Interviewer: The target is a bacterial muconolactone isomerase domain-containing protein: MESLQLFLVEFDITDFDEEMARRIPEQHELLLQLMRSGTVTHFAVSSDREKLWIFFRVKDMSELLRTISSFPLVNYIRPRFYPLLFLESAVRAAPMSLN

The starting antibody Fv is: VH: QVQLVQSGAEVKKPGASVKVSCKASGYEFEDYIINWMRQAPGQGLEWMGWIFNEVRFPTYADKFQGRVTFTLDTSISTAYMELSRLRSDDTAVYYCARTYWNRTEGVYWGQGTLVTVSS VL: DVVMTQSPLSLPVTLGQPASISCRSSQSLEDIAGNDYVHWYLQKPGQSPQLLIYLSYKRFSGVPDRFSGSGSGTDFTLKISRVEAEDVGVYYCMQDGSDPPTFGQGTKLEIK

Predicted structure:
Amino acid sequence: MESLQLFLVEFDITDFDEEMARRIPEQHELLLQLMRSGTVTHFAVSSDREKLWIFFRVKDMSELLRTISSFPLVNYIRPRFYPLLFLESAVRAAPMSLN
Amino acid sequence: QVQLVQSGAEVKKPGASVKVSCKASGYEFEDYIINWMRQAPGQGLEWMGWIFNEVRFPTYADKFQGRVTFTLDTSISTAYMELSRLRSDDTAVYYCARTYWNRTEGVYWGQGTLVTVSS
Amino acid sequence: DVVMTQSPLSLPVTLGQPASISCRSSQSLEDIAGNDYVHWYLQKPGQSPQLLIYLSYKRFSGVPDRFSGSGSGTDFTLKISRVEAEDVGVYYCMQDGSDPPTFGQGTKLEIK
Repeated sequence: MESLQLFLVEFDITDFDEEMARRIPEQHELLLQLMRSGTVTHFAVSSDREKLWIFFRVKDMSELLRTISSFPLVNYIRPRFYPLLFLESAVRAAPMSLN
Repeated sequence: QVQLVQSGAEVKKPGASVKVSCKASGYEFEDYIINWMRQAPGQGLEWMGWIFNEVRFPTYADKFQGRVTFTLDTSISTAYMELSRLRSDDTAVYYCARTYWNRTEGVYWGQGTLVTVSS
Repeated sequence: DVVMTQSPLSLPVTLGQPASISCRSSQSLEDIAGNDYVHWYLQKPGQSPQLLIYLSYKRFSGVPDRFSGSGSGTDFTLKISRVEAEDVGVYYCMQDGSDPPTFGQGTKLEIK
């Protein structure tokens, strides 16, 4: 019934210490939970681990901010918000071989 | 020393508009949300909406949709609320309040601006 | 809109005694991560509101430890262990777990 809005949020990881590292498993589990519910469609981490990108499907900006505010890593990230008109994903087609 | 300083009291006639300013200092203005609330004399608080500086899209409470406009002038760290077609029941103290995007830091209120609507 | 119902609306308290204010929401305010988006404010006479407690139980910076919050789901409580003269004012609960954010009616605390 309600239309959803799309956002890309780019996070700078501002500090990487032992406390942040201890929270990573909890953060990852939350992201997987959000993917199962459809709130998150994609997420990625840069190879140097300085950036996190998350694509959100949310009712509005208020829901987006509440969701990010509950992240285990909330004190270690600084977001940039990009509202999106649409999002397309490539169909993954790869031959499977028995090896 | 986060500080939000609002413009002074105003007296308006029904049908007029009012524009309240909220000047921020002591923090990175672009990283925060400005909320607008009002409080009629002897009454409780009512949320009017907010504007997130970074995306510059305001959100208005349904009750005020079509009558209220939130704007920003980032060059002077100032937020504005303009309410049009004033009625006597718009008489209230109007507040701006800053919240951080993560809702866990820095909730500060301006001193309030009394707007009186009378004929 | 979520209705926040406070009780009592008027609270005369003897100096040094405890005080308790309840707030009930018309629907659960818990998010997917389990946080309850209920906050408590004090508005002292002639002043703007100030935050006391956020996310149901967390004390805001600079708030004395005689203030505490508790509750989850739809029932929330603010407690003052020993009321002092500077605690006089109107206490509001507020929710921002569902748009629009809404406030309770307020509880006026007075020294009797």

Designer: All structures and binding changes here are computed predictions, not measurements.

Interviewer: With each chain numbered sequentially, H: and L: marking the binder's heavy and light chains and target residues unprefixed, how does L:I32K affect predicted binding strength?

Designer: L:Ile32, in CDR-L1, has no consistent target contact. Predicted binding is unaffected. The lysine only grazes Gln33, probably too lightly to matter, and the parent sequence stays.

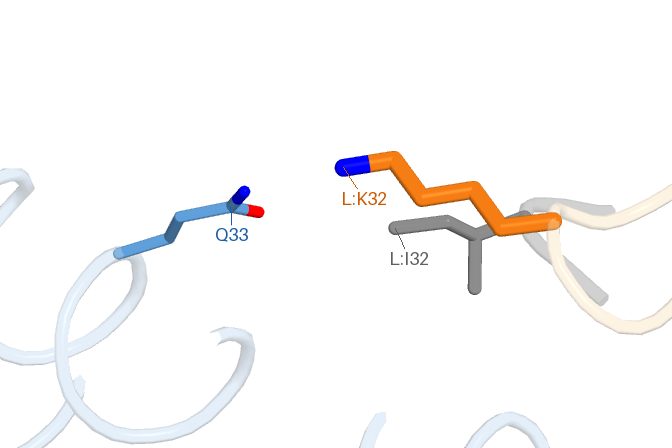
L:I32K beside Gln33, with the old side chain gray, the new one orange and target residues blue. Here and below, any dashes link polar atoms that lie close in one sampled model; some don't hold up in repeat predictions, and the text doesn't count them.

Interviewer: Does H:F52L reduce computed affinity?

Designer: H:Phe52, in CDR-H2, rests against Met61 and Phe81. Predicted affinity seems steady. Leucine reaches both, suggesting that this hydrophobic patch does not require an aromatic ring. The substitution is not kept.

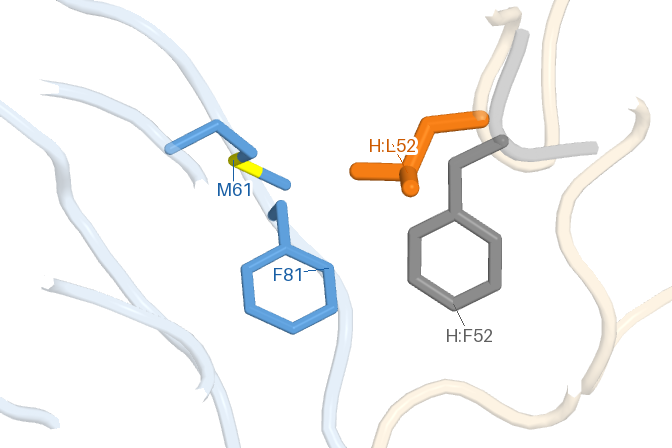
H:F52L with target Met61 and Phe81.

Interviewer: What do H:W101H and H:N102Y together do to modelled affinity?

Designer: In CDR-H3, H:Trp101 packs against Ile68 and Pro79, while H:Asn102 touches Ser69 and Val74 and makes a backbone hydrogen bond to Ser69. The pair lowers predicted affinity sharply, and the variant cannot be placed reliably on the target. Histidine offers less hydrophobic surface and tyrosine may crowd its neighbours, but their effects cannot be separated.

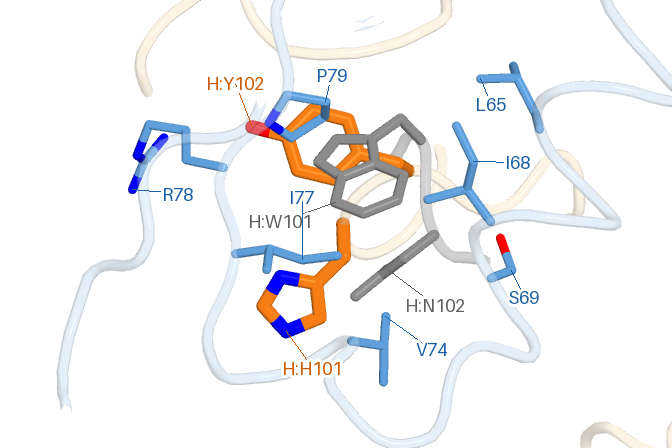
H:W101H and H:N102Y overlaid on the parent pose, near Ile68, Ser69, Val74 and Pro79.

Interviewer: After H:R103S and L:G97L, is the antibody predicted to bind more or less avidly?

Designer: H:Arg103 sits near Arg66, another positive charge, and L:Gly97 in CDR-L3 hydrogen-bonds to Arg66 through its backbone. Modelled binding looks unchanged. The serine makes no lasting contact, and the leucine just brushes Arg66. Elsewhere, packing appears at Phe7 and Ile77, while the Ser69 hydrogen bond and H:Asp31's salt bridge to Arg78 disappear. Gains and losses may cancel, and neither substitution is kept.

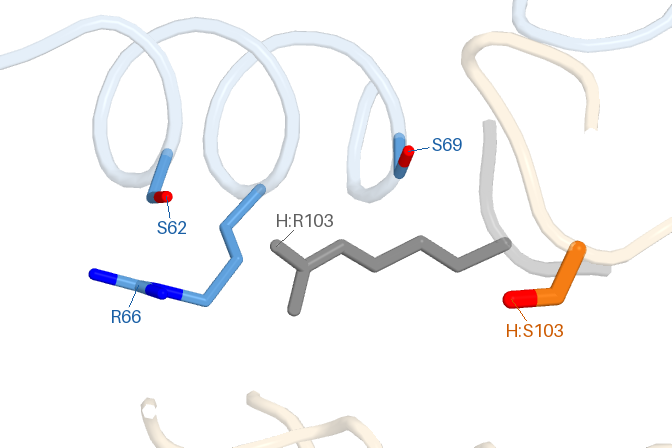
H:R103S with target Ser62, Arg66 and Ser69.

Interviewer: Is a variant with H:N102I and L:D96W expected to gain or lose affinity?

Designer: H:Asn102 lies against Ser69 and Val74, and the backbone of L:Asp96 hydrogen-bonds to Arg66. The variant is predicted to lose much of its affinity. No dependable binding arrangement emerges. Either hydrophobic replacement could be disrupting a polar contact.

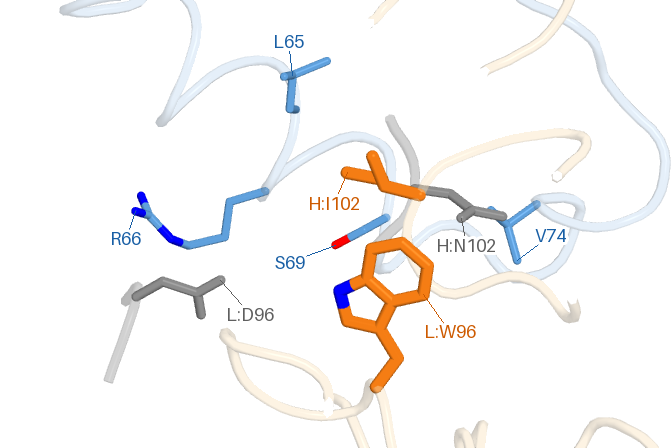
H:N102I and L:D96W with target Leu65, Arg66, Ser69 and Val74.

Interviewer: Rank H:R103W against the parent sequence: which is predicted to bind more strongly?

Designer: H:Arg103 has that like-charge neighbour, Arg66. The parent sequence is predicted to bind far more strongly, and the variant's placement is uncertain. Since serine is tolerated here alongside L:G97L, tryptophan's bulk is a likelier cause than the missing charge.

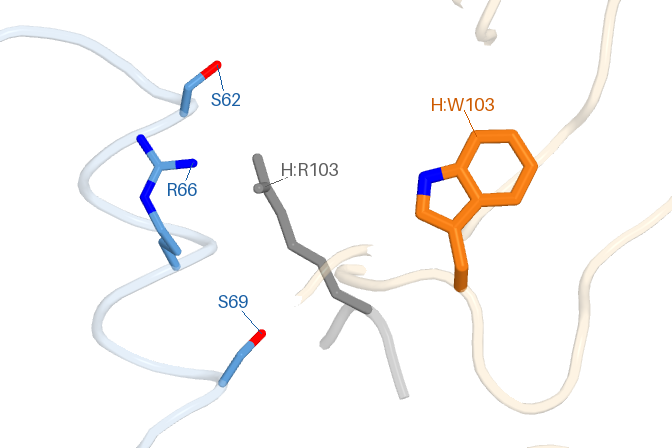
H:R103W with target Ser62, Arg66 and Ser69.

Interviewer: What is the impact of L:G97D with L:S98D?

Designer: L:Gly97 has its backbone bond to Arg66, which L:Ser98 only skims. Computed binding strength is unaffected. Both aspartates graze Arg66, and L:Asp98 also grazes Lys59, but neither forms a salt bridge, which may explain why the opposite charges bring no benefit. Despite added heavy-chain contacts with Leu65 and Ser62, the parent sequence stays.

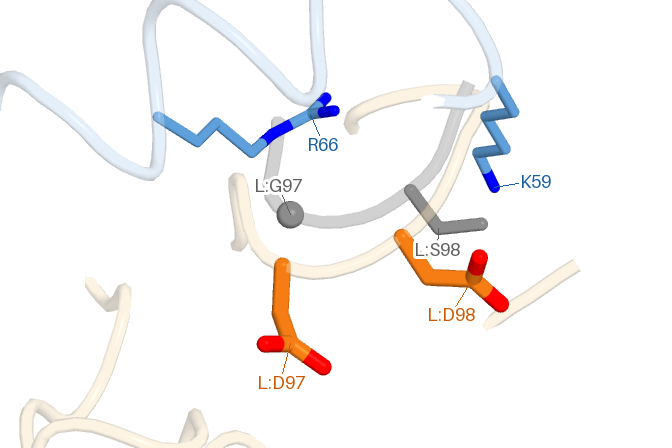
L:G97D and L:S98D with target Lys59 and Arg66.

Interviewer: Do H:N102F and L:A33S reduce modelled affinity?

Designer: H:Asn102 contacts Ser69 and Val74, and L:Ala33 in CDR-L1 sits against Ser70. Predicted affinity drops steeply, leaving no trustworthy structure to inspect. This is another failing pair with a bulkier residue at H:102, so crowding is plausible, though the serine could contribute.

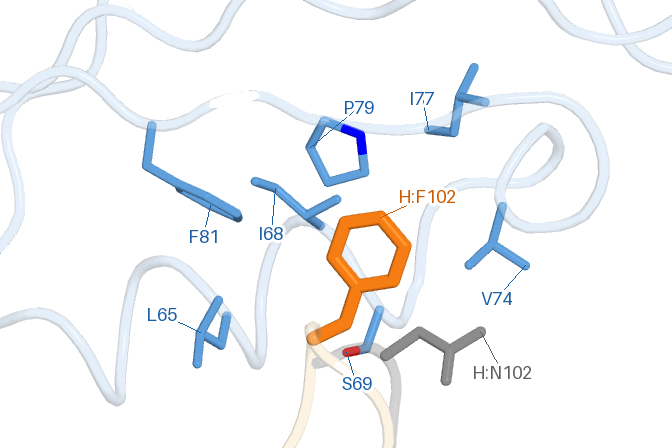
H:N102F overlaid on the parent pose, near Ile68, Ser69 and Val74.

Interviewer: What does L:D31E do to computed affinity?

Designer: L:Asp31 lightly touches Arg66 and Ser70. Expected affinity holds steady. The glutamate finds no stable partner, while H:Phe57 picks up Met61. The aspartate's faint contacts seem dispensable, and the substitution is not kept.

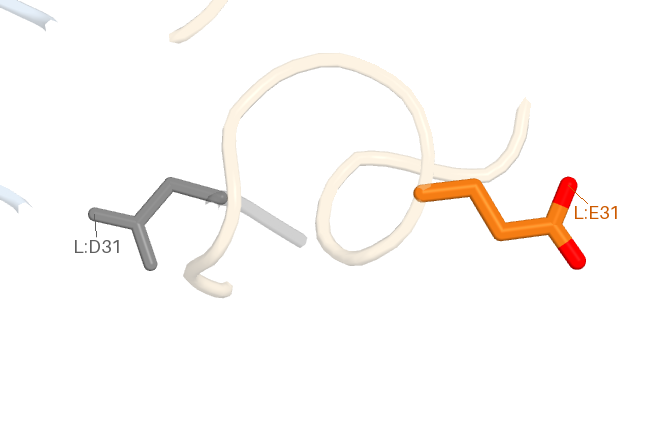
L:D31E, with no target residue close enough to draw.

Interviewer: After H:N102S, is modelled binding tighter or looser?

Designer: H:Asn102 supplies packing at Ser69 and Val74, plus the backbone bond. Predicted binding looks unchanged. Serine keeps the bond and gives up the packing, suggesting that a small polar residue is enough here. The parent sequence stays.

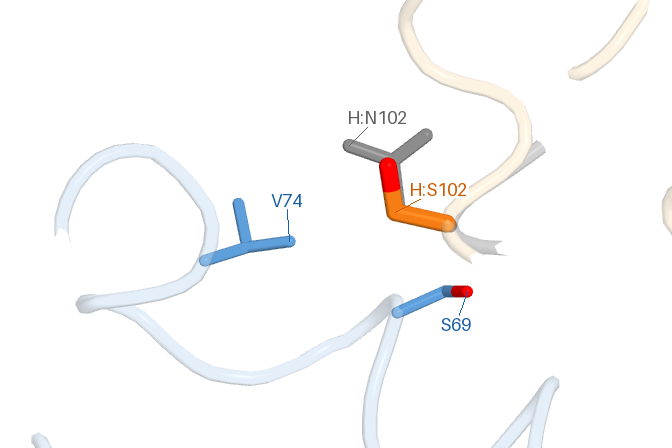
H:N102S with target Ser69 and Val74.

Interviewer: Is a variant combining L:I32D with L:A33S expected to gain or lose affinity?

Designer: L:Ile32 has no regular partner, and L:Ala33 meets Ser70. Affinity is conserved in the prediction, and neither is kept. The aspartate stays unengaged, while the serine brushes Ser70. Tolerance of L:A33S here points toward H:N102F as the cause of that earlier pair's loss.

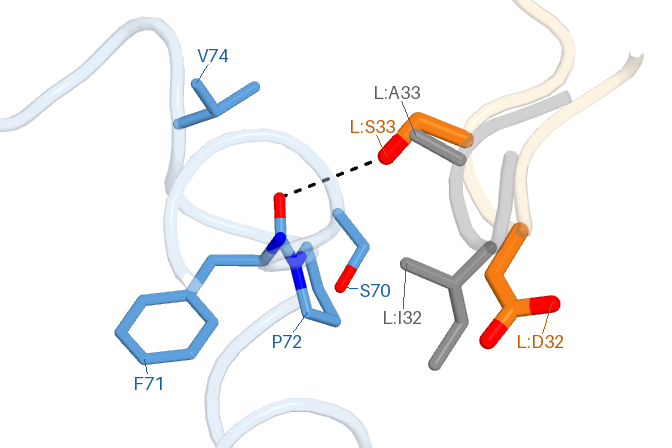
L:I32D and L:A33S with target Ser70, Phe71, Pro72 and Val74.

Interviewer: Which is predicted to bind more strongly, the parent sequence or a variant with H:F57Y and L:N35K?

Designer: Neither H:Phe57 in CDR-H2 nor L:Asn35 in CDR-L1 consistently touches the target. The variant is predicted to be stronger and becomes the parent sequence. The tyrosine hydrogen-bonds to Gln5 and packs against it and Met61, while the lysine hydrogen-bonds to Ser69's backbone. Packing also appears at Leu30, Leu65 and Ser70, although H:Asn102 loses its Ser69 bond. The added hydroxyl and longer side chain probably reach polar partners that were out of range, but neither can be credited alone.

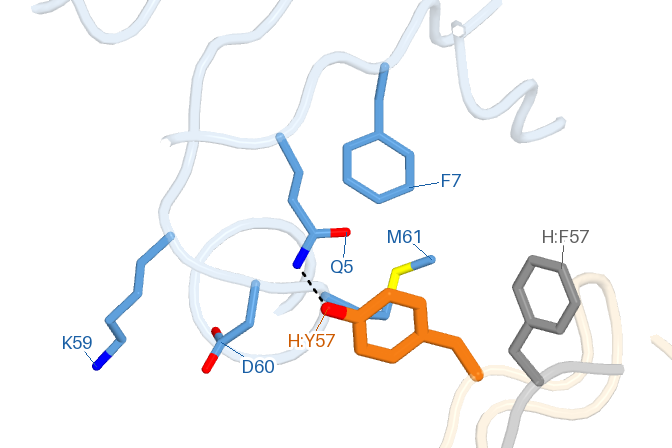
H:F57Y with target Gln5, Phe7 and Met61.

Interviewer: How do H:Y57T and L:D31L affect computed binding strength?

Designer: H:Tyr57 engages Gln5 and Met61, and L:Asp31 now rests on Ser70. Predicted binding strength decreases, so both are dropped. The threonine loses hold of the target, the leucine lies against Arg66, and H:Asp31's salt bridge to Arg78 is lost. Threonine is probably too short to stand in for tyrosine, though the leucine may share responsibility.

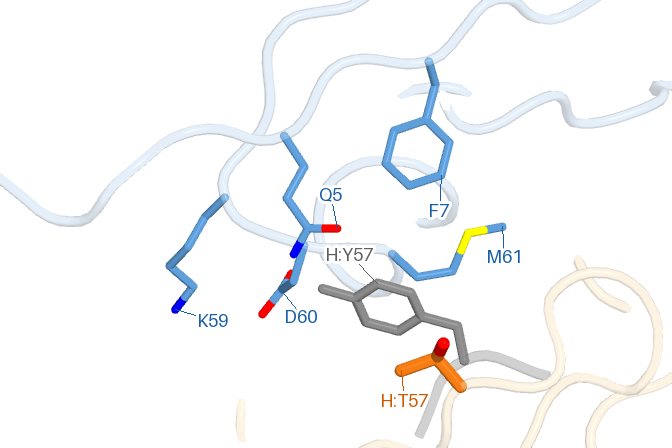
H:Y57T with target Gln5, Phe7 and Met61.

Interviewer: Does H:V55I reduce modelled affinity?

Designer: H:Val55, in CDR-H2, nestles against Met61, Phe81 and Pro83. Predicted affinity increases, and the substitution joins the parent sequence. Isoleucine touches the same residues, so its extra carbon may fill this hydrophobic patch more snugly. The gain comes even though H:Ile33 loses its packing with Leu65, as does H:Asn102 with Ser69 and Val74.

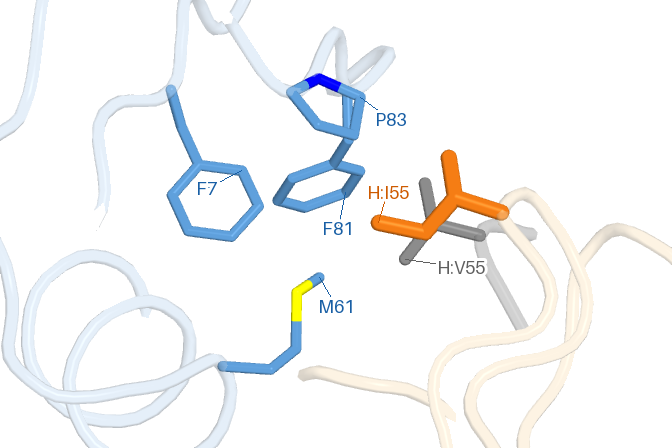
H:V55I with target Phe7, Met61, Phe81 and Pro83.

Interviewer: What does H:T104F do to predicted affinity?

Designer: H:Thr104, in CDR-H3, makes no persistent contact. The substitution lowers computed affinity and is dropped. Phenylalanine only skims Ser69, and other heavy-chain residues gain packing at Met61, Leu65 and Val74, so the contacts do not explain the decline.

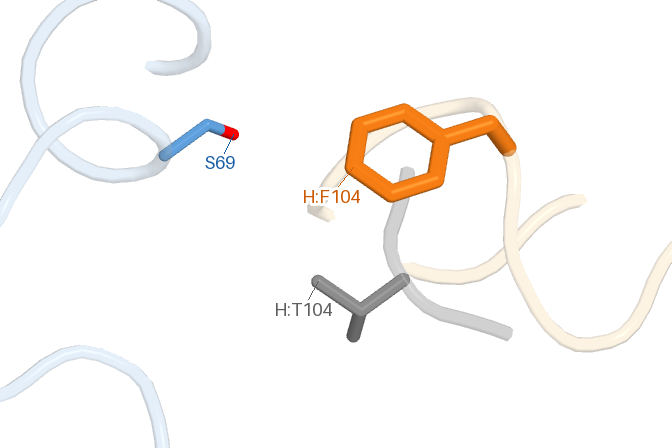
H:T104F with target Ser69.

Interviewer: After H:W101V, is the antibody expected to bind more or less avidly?

Designer: H:Trp101 now spans Leu65, Ile68, Ser69 and Pro79. The variant is predicted to bind far less avidly. Valine touches Leu65, Pro79 and Phe81 and makes a backbone hydrogen bond to Ser69, but misses Ile68. H:Asn102 gains a hydrogen bond to Asn75, and H:Tyr57 stops packing against Gln5. The new contacts apparently cannot replace tryptophan's broad ring lying across helix and strand.

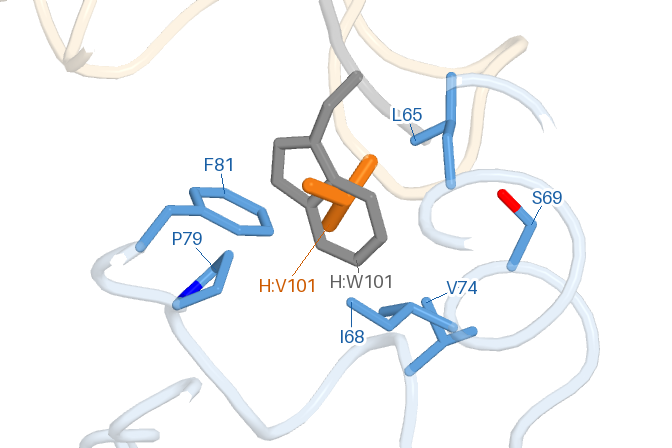
H:W101V with target Leu65, Ile68, Ser69, Pro79 and Phe81.

Interviewer: Which design comes out best overall?

Designer: The one carrying H:F57Y, L:N35K and H:V55I. It is predicted to bind far better than the start, with moderate confidence in its interface: VH: QVQLVQSGAEVKKPGASVKVSCKASGYEFEDYIINWMRQAPGQGLEWMGWIFNEIRYPTYADKFQGRVTFTLDTSISTAYMELSRLRSDDTAVYYCARTYWNRTEGVYWGQGTLVTVSS VL: DVVMTQSPLSLPVTLGQPASISCRSSQSLEDIAGKDYVHWYLQKPGQSPQLLIYLSYKRFSGVPDRFSGSGSGTDFTLKISRVEAEDVGVYYCMQDGSDPPTFGQGTKLEIK

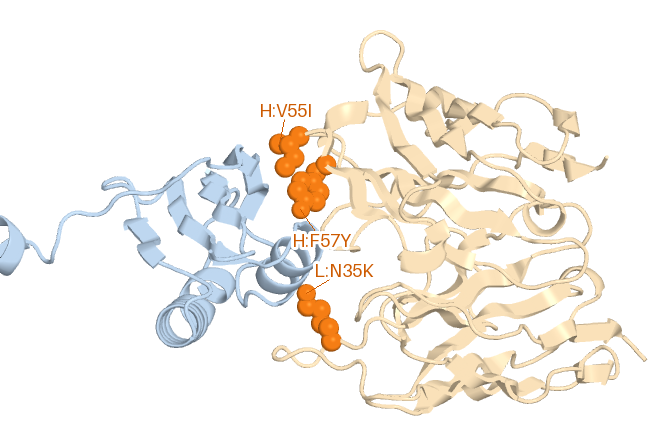
The final complex, target pale blue and binder pale orange, with the substituted side chains as orange spheres.

Interviewer: What does this target want from a binder?

Designer: The predictions favor hydrophobic coverage of two neighbouring patches. Tryptophan at H:101 covers Leu65, Ile68 and Pro79. Around Met61, Phe81 and Pro83, isoleucine is preferred to valine at H:55, while phenylalanine or leucine serves at H:52, with H:Trp50 nearby on Ser62 and Leu65.

They also favor polar side chains long enough to reach the rim: tyrosine at H:57 for Gln5 together with lysine at L:35 for Ser69's backbone. Acidic H:Asp31 and H:Glu54 pair with Arg80, and L:Asp99 with Arg66, though no variant tests them, and extra acids near Arg66 bring no predicted gain.

The predictions argue against shrinking H:Trp101 or placing large aromatics at H:103 or H:104. On the evidence of paired substitutions, they also discourage shortening H:Tyr57 and favor keeping H:102 small and polar.